# Tuning a nanobody against a sulfurtransferase

The starting design is a 117-residue nanobody set against a sulfurtransferase from a Legionellales bacterium, with all three CDRs and some framework in contact. Every structure and outcome here is computed, and none is measured.

Target: MIKEISSSEAYGILQESVDAVLIDVRTKMEYEYVGHPKDSIHIALKEPPEWKTFSSFVHDVSSLLKEKFPDVGDLPSIKIFLICRSGKRSSEAALLLEADGYKYLFNVYDGFEGDKNINGHRNLINGWRFSNLPWEQN

Starting nanobody: EVQLVESGGGLVQTGGSLRLSCTASGSISIFDIMGWYRQVPGTQYELVAGILSDGGTLYEDSVKGRFTISRDNAKNTLYLQMNSLKPEDTGMYYCAGYDFDRDSVSWGQGTQVTVSS

Predicted structure:
Amino acid sequence: MIKEISSSEAYGILQESVDAVLIDVRTKMEYEYVGHPKDSIHIALKEPPEWKTFSSFVHDVSSLLKEKFPDVGDLPSIKIFLICRSGKRSSEAALLLEADGYKYLFNVYDGFEGDKNINGHRNLINGWRFSNLPWEQN
Amino acid sequence: EVQLVESGGGLVQTGGSLRLSCTASGSISIFDIMGWYRQVPGTQYELVAGILSDGGTLYEDSVKGRFTISRDNAKNTLYLQMNSLKPEDTGMYYCAGYDFDRDSVSWGQGTQVTVSS
Repeated sequence: MIKEISSSEAYGILQESVDAVLIDVRTKMEYEYVGHPKDSIHIALKEPPEWKTFSSFVHDVSSLLKEKFPDVGDLPSIKIFLICRSGKRSSEAALLLEADGYKYLFNVYDGFEGDKNINGHRNLINGWRFSNLPWEQN
Repeated sequence: EVQLVESGGGLVQTGGSLRLSCTASGSISIFDIMGWYRQVPGTQYELVAGILSDGGTLYEDSVKGRFTISRDNAKNTLYLQMNSLKPEDTGMYYCAGYDFDRDSVSWGQGTQVTVSS
């Protein structure tokens, strides 16, 4: 089952957990320029030019987990937090991982930039950055 | 559906300049990302420069300081100013716009840039 979680609550759990990872599934451009959560790992769900979900996405996550947690014998026991701009792409990513047998999946529903306000602007209502959680740009 | 048409490519000497234009059939404000991509035949597409809807920009390392991406919302046009051109900049240049809400992408047909030694 995929848990819907706020960016603030996700940060709290990540700080207290040893077998947990935050995966940012946004494009490279968003990750580098807009910024990203500190200590997050970048594995894009889709990219320009094709703008289609990578068939390799689940494999790439599994490869990352083996590298990051080489002593963990049961990869599905790792808590995986998924974040994108505002929760849509990360929800799709979570569903793909759930279908592959991952058990502890968290969708950060407010994302990095959060929802648009009435004027169509982000970062003014919710999201990782709006909540003043640690973030950086490359 | 918004259509994109590139122009401004051509043949130029090393050290020269070109300005690429990408004109849209509708409002470019719908695109969360617009960008310029280039391809030498038989290779992968390479991001040259991107611009976010909030005006933020990203450049491939080899073009930083030489290329400038910009947009003119009133003219629904994206630009790439290319200065200090090198033979390595030769390729087909494409404009793309990405509408995340509609999960869609619009592409131009490309404009050729050739930089002679």

Numbering runs sequentially along each chain. The nanobody's I33, L52 and L58 gather around the target's helical M29. Its Y37, Y45, Y98, F100, V105 and W107 cover the target's P48, P49 and W51 loop, while its D32, D101 and D103 form salt bridges to basic residues. All swaps are in the nanobody, and each round starts from the best design so far.

## D32→E / I51→V

Q: What do the conservative swaps D32→E / I51→V do?

A: The design ranks lower. E32 keeps the salt bridge to target R85, and position 51 still only grazes target M29. Nanobody Y98 loses its packing against target W51, but the contacts offer no clear cause.

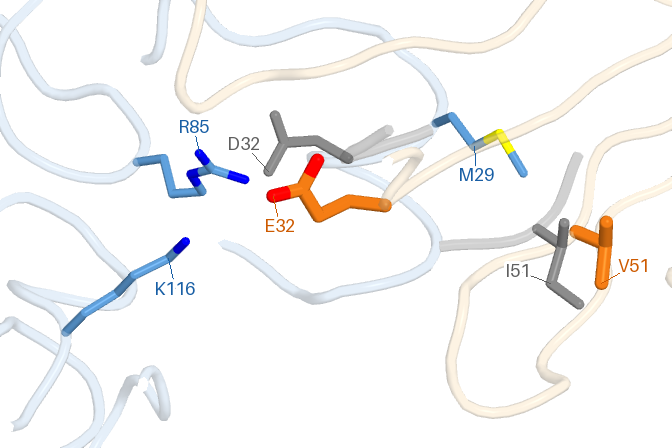
D32→E / I51→V near target M29, R85 and K116, with old side chains gray, new ones orange and target residues blue. Each close-up shows one of several predicted models, with close polar atoms joined by dashes; the description keeps to bonds found in a majority of the models.

## T57→L / Y98→F / S104→R

Q: How does T57→L / Y98→F / S104→R fare?

A: It scores below the start. F98 keeps the ring contacts but, lacking a hydroxyl, drops the hydrogen bond to target P49's backbone. L57 remains peripheral, and R104 finds no lasting partner.

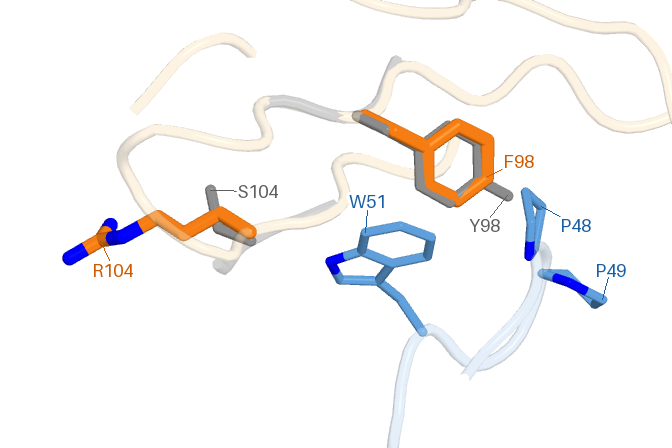
Y98→F / S104→R by target P48, P49 and W51.

## L58→N / D103→W / S104→M

Q: What about L58→N / D103→W / S104→M?

A: This ranks far lower, with no reliable placement. L58 had rested against target M29, and D103 had bridged to target K46 and hydrogen-bonded to W51. Losing either may matter.

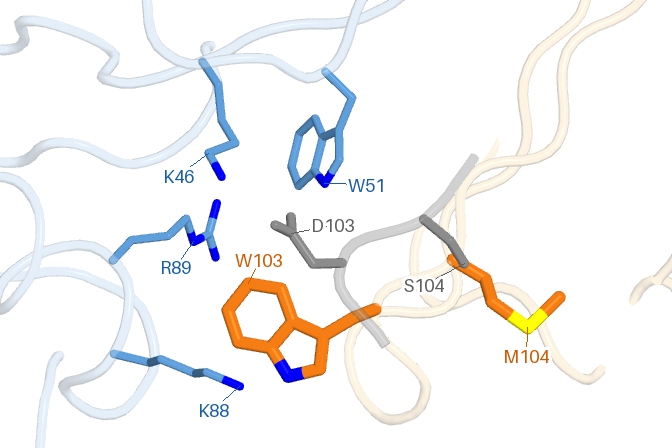
D103→W / S104→M among target K46, W51, K88 and R89.

## L52→W / T57→L / D101→W

Q: Where does L52→W / T57→L / D101→W land?

A: Far below the start, and the complex is uncertain. One tryptophan replaces a leucine nestled against target M29, Y33 and V34. The other removes the charge that paired with target R85 and K116.

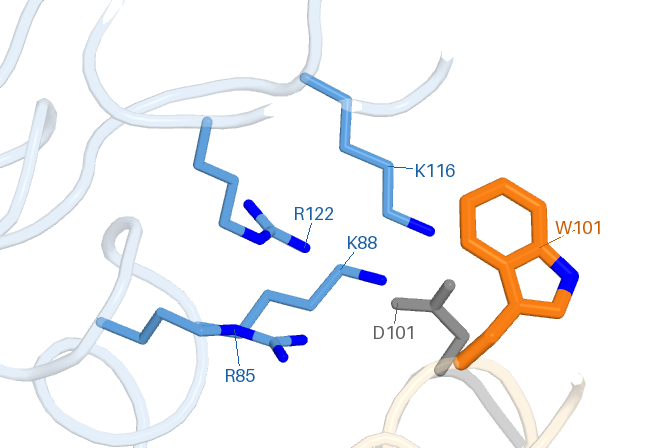
D101→W laid onto the earlier design's pose, with target R85, K88, K116 and R122.

## Y98→V / F100→V

Q: What follows from Y98→V / F100→V?

A: Predicted binding is far better, and both swaps carry forward. V98 keeps target P48 and W51 but gives up P49, while V100 keeps W51 and R85 but loses E30 and R89. Nanobody I33, Y37 and Y45 newly reach target T27, P49 and E50, respectively. Less bulk may let the surrounding surface settle closer.

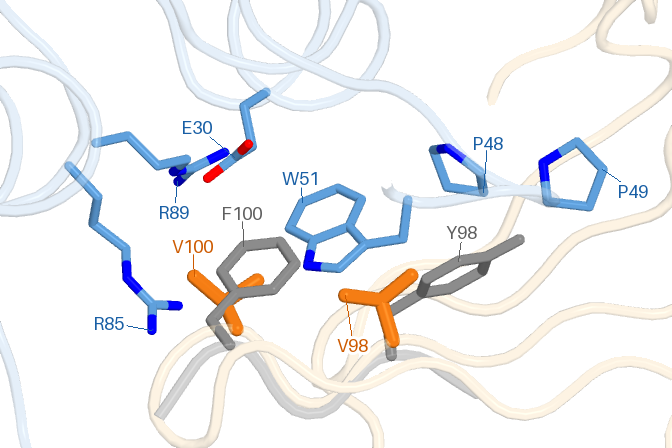
F100→V / Y98→V with target E30, P48, P49, W51, R85 and R89.

## I33→V / D101→Y

Q: How does I33→V / D101→Y compare?

A: It ranks far below the best design so far and has no dependable pose. Valine shortens a side chain that met target T27, M29 and E30. Tyrosine cannot make D101's salt bridges, which by now involve target R85, K116 and R122.

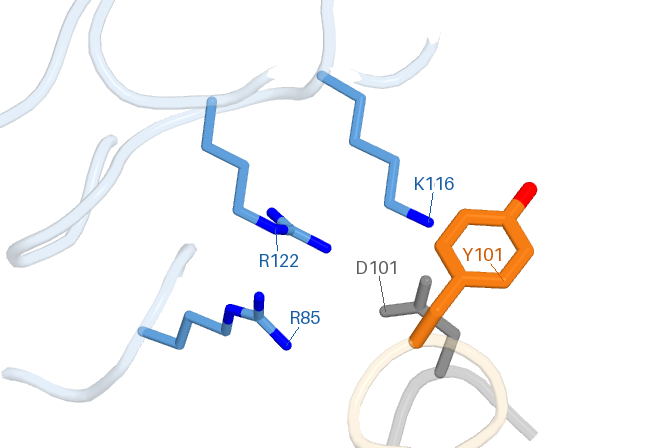
D101→Y facing target R85, K116 and R122.

## D54→E / L58→A / D103→Y

Q: What happens with D54→E / L58→A / D103→Y?

A: The model predicts worse binding. Y103 lies against target K46, W51, K88 and R89 and hydrogen-bonds to E92, but forfeits the salt bridge. A58 loses target K28 and E32, and E54 approaches the like-charged target E113. New contacts need not repay lost ones.

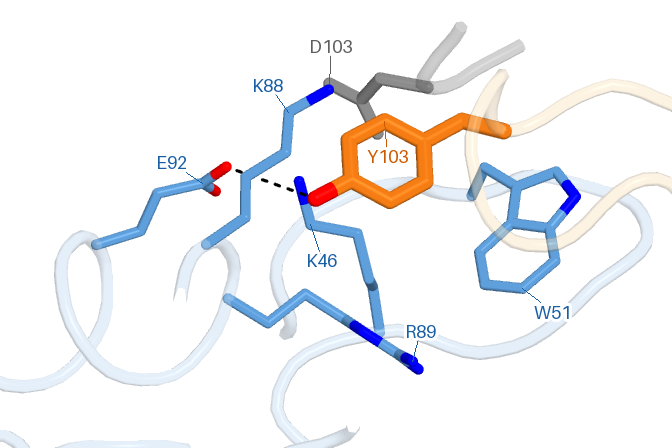
D103→Y among target K46, W51, K88, R89 and E92.

## G50→E / D101→P / D103→I

Q: And G50→E / D101→P / D103→I?

A: The variant scores far below the best design so far, without a trustworthy placement. Both CDR3 aspartates lose their charge, proline restricts the backbone, and an acid replaces a glycine near hydrophobic target M29.

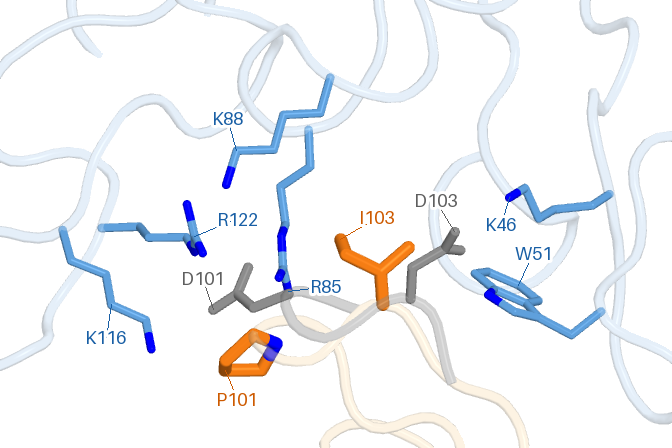
D103→I / D101→P laid onto the earlier design's pose, with target K46, W51, R85, K88, K116 and R122.

## D54→L / T57→I / D101→N

Q: What does D54→L / T57→I / D101→N bring?

A: A lower rank. L54 holds no stable contact, though I57 gains a backbone hydrogen bond with target Y33. N101 resembles aspartate in shape but trades the salt bridges for a hydrogen bond to target R122, suggesting that charge matters.

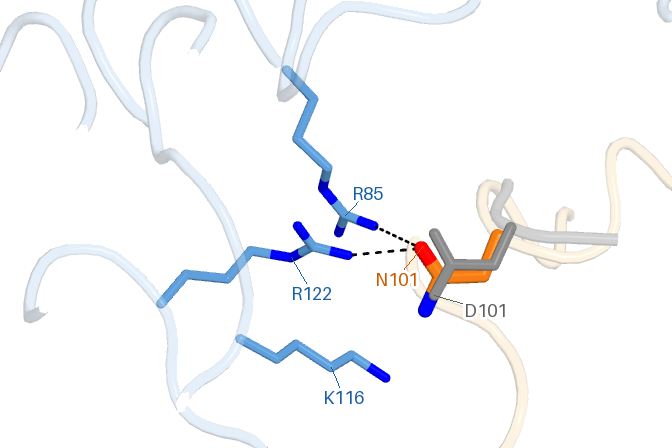
D101→N beside target R85, K116 and R122.

## A96→V / V105→Y

Q: How is A96→V / V105→Y received?

A: It is predicted to bind far worse. Yet V96 adds target P48, and Y105 adds packing and a backbone hydrogen bond at target E50, which nanobody W107 loses. Crowding is possible, but the contacts leave so large a drop unexplained.

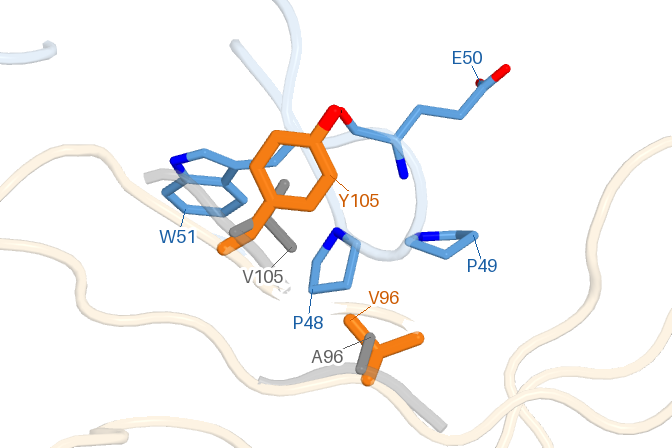
V105→Y / A96→V along target P48, P49, E50 and W51.

## V98→W / D103→F / S104→W

Q: What comes of V98→W / D103→F / S104→W?

A: The design ranks far lower, its position unresolved. The new rings may crowd target W51, which all these positions bordered, and phenylalanine cannot pair with the charge of target K46.

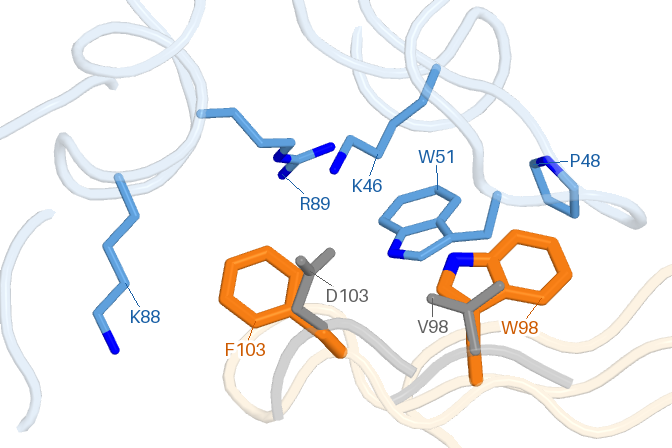
V98→W / D103→F near target K46, P48, W51, K88 and R89.

## I51→D / L52→N / D101→E

Q: Where does I51→D / L52→N / D101→E rank?

A: Far lower. E101 keeps the charge but bridges only to target K116, so length may matter too. N52 loses target M29, and D51 puts a charge where nanobodies usually bury a hydrophobic side chain.

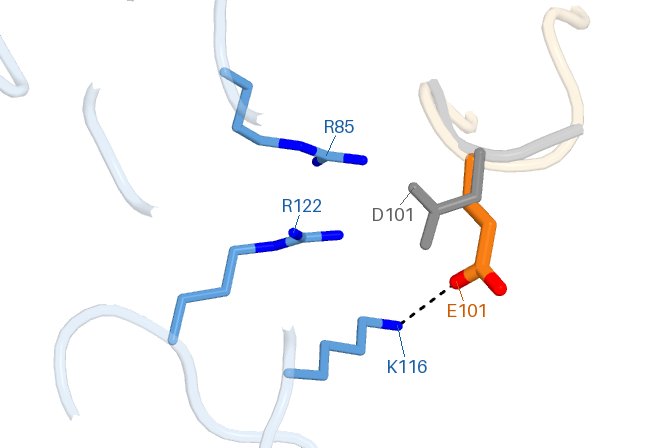
D101→E with target R85, K116 and R122.

## G56→I / A96→P

Q: What is the effect of G56→I / A96→P?

A: The ranking is about level, and neither swap is kept. P96 touches target P48 as well as P49, while I56 finds no steady partner. Nanobody L58 gains target Y33 as L52 loses target M29, perhaps an even trade.

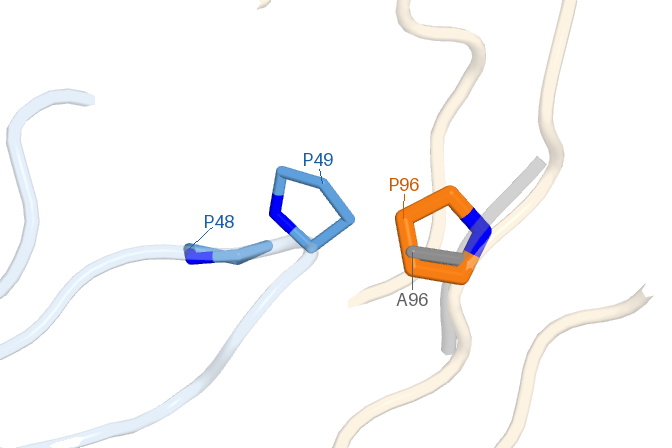
A96→P next to target P48 and P49.

## V98→Y / V100→E / D103→L

Q: How does V98→Y / V100→E / D103→L do?

A: It scores far below the best design so far, and no convincing complex emerges. Bulk returns at 98, a charge replaces the valine against target W51 and R85, and the acid serving target K46 disappears.

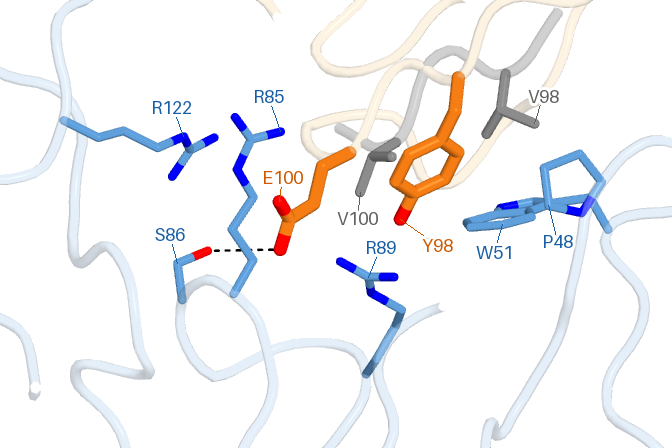
V100→E / V98→Y with target P48, W51, R85, S86, R89 and R122.

## I33→E / V100→F / S104→T

Q: What results from I33→E / V100→F / S104→T?

A: The design ranks higher and becomes the best so far. F100 spreads across target T27, E30, W51, R85 and R89. E33 hydrogen-bonds to target T27, despite the nearby target acids E30 and E47, and T104 stays marginal. The ring's return hints that the earlier gain came from shrinking position 98, though no variant isolates this.

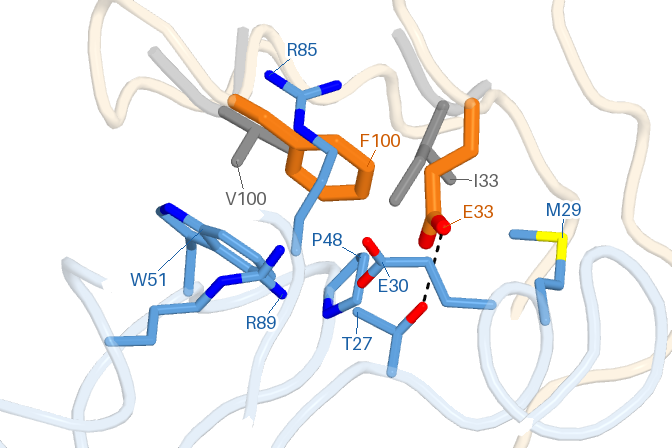
V100→F / I33→E with target T27, M29, E30, P48, W51, R85 and R89.

## D32→E / L58→E / D101→S

Q: What about D32→E / L58→E / D101→S?

A: Predicted binding worsens. Nanobody E32 only brushes target R85, and S101 offers just a hydrogen bond to target K116, leaving that basic patch without its salt bridges. E58 keeps target M29 but loses K28 and E32.

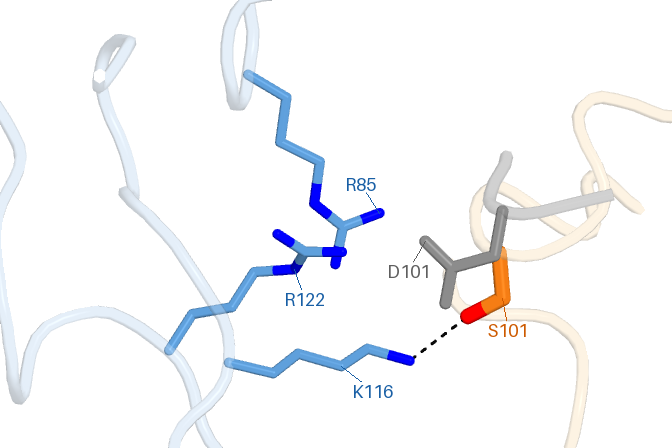
D101→S facing target R85, K116 and R122.

## L52→Q / T104→I / V105→G

Q: How does L52→Q / T104→I / V105→G compare?

A: It scores above the best design so far and takes its place. Q52 keeps target Y33 but releases M29, and I104 and G105 only skim target W51. No new contact explains the gain, though glycine might give CDR3 room to adjust.

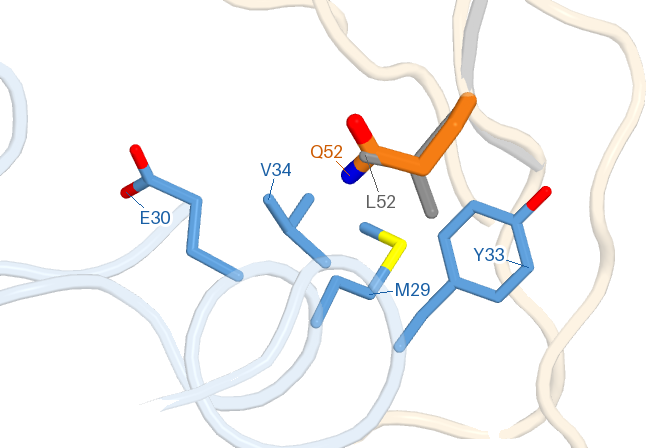
L52→Q near target M29, E30, Y33 and V34.

## G56→L / V98→F / F100→Y

Q: What does G56→L / V98→F / F100→Y yield?

A: A far lower rank. L56 stays peripheral, and F98 reaches the same target residues as valine. Both Y100 and nanobody E33 lose target T27, and D103 nears the acidic target E92. The added bulk may displace the neighbors.

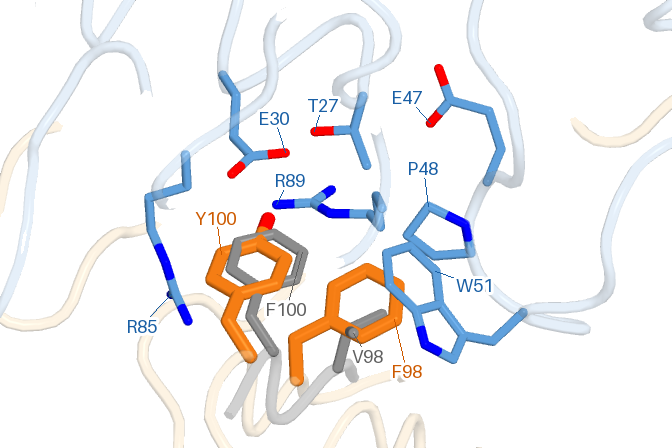
F100→Y / V98→F with target T27, E30, E47, P48, W51, R85 and R89.

## What this target wants

The overall best carries I33→E / L52→Q / Y98→V / S104→I / V105→G. It ranks far above the start, with a confidently predicted interface.

Final nanobody: EVQLVESGGGLVQTGGSLRLSCTASGSISIFDEMGWYRQVPGTQYELVAGIQSDGGTLYEDSVKGRFTISRDNAKNTLYLQMNSLKPEDTGMYYCAGVDFDRDIGSWGQGTQVTVSS

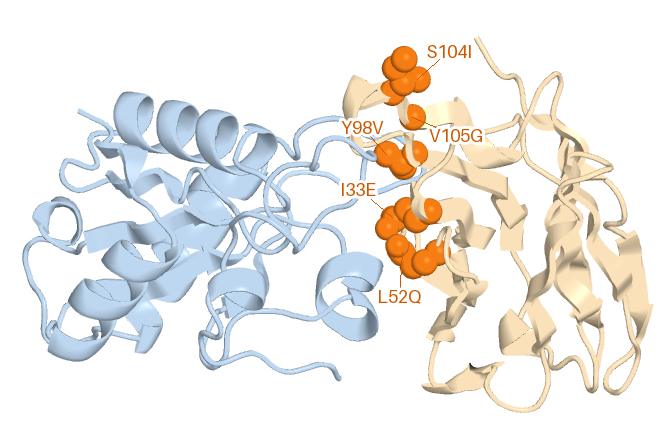
The final complex, target pale blue and nanobody pale orange, with side chains that differ from the start as orange spheres.

Because swaps came in groups, lessons about single positions are inferences. The predictions favor aspartates at nanobody 32, 101 and 103, facing target R85, the R85/K116/R122 cluster and K46, respectively. Every variant replacing one ranks lower, even with glutamate at 32 or 101.

Around target P48, P49 and W51, they favor a compact V98 and small residues at 96 and 105, framed by nanobody Y37, Y45 and W107, with F100 spanning target W51 and the nearby arginines. Along the target's M29 helix, they favor keeping L58 and accept polar E33 and Q52.

The changes to avoid are neutralizing the CDR3 aspartates and adding aromatic bulk at 98, 103, 104 or 105.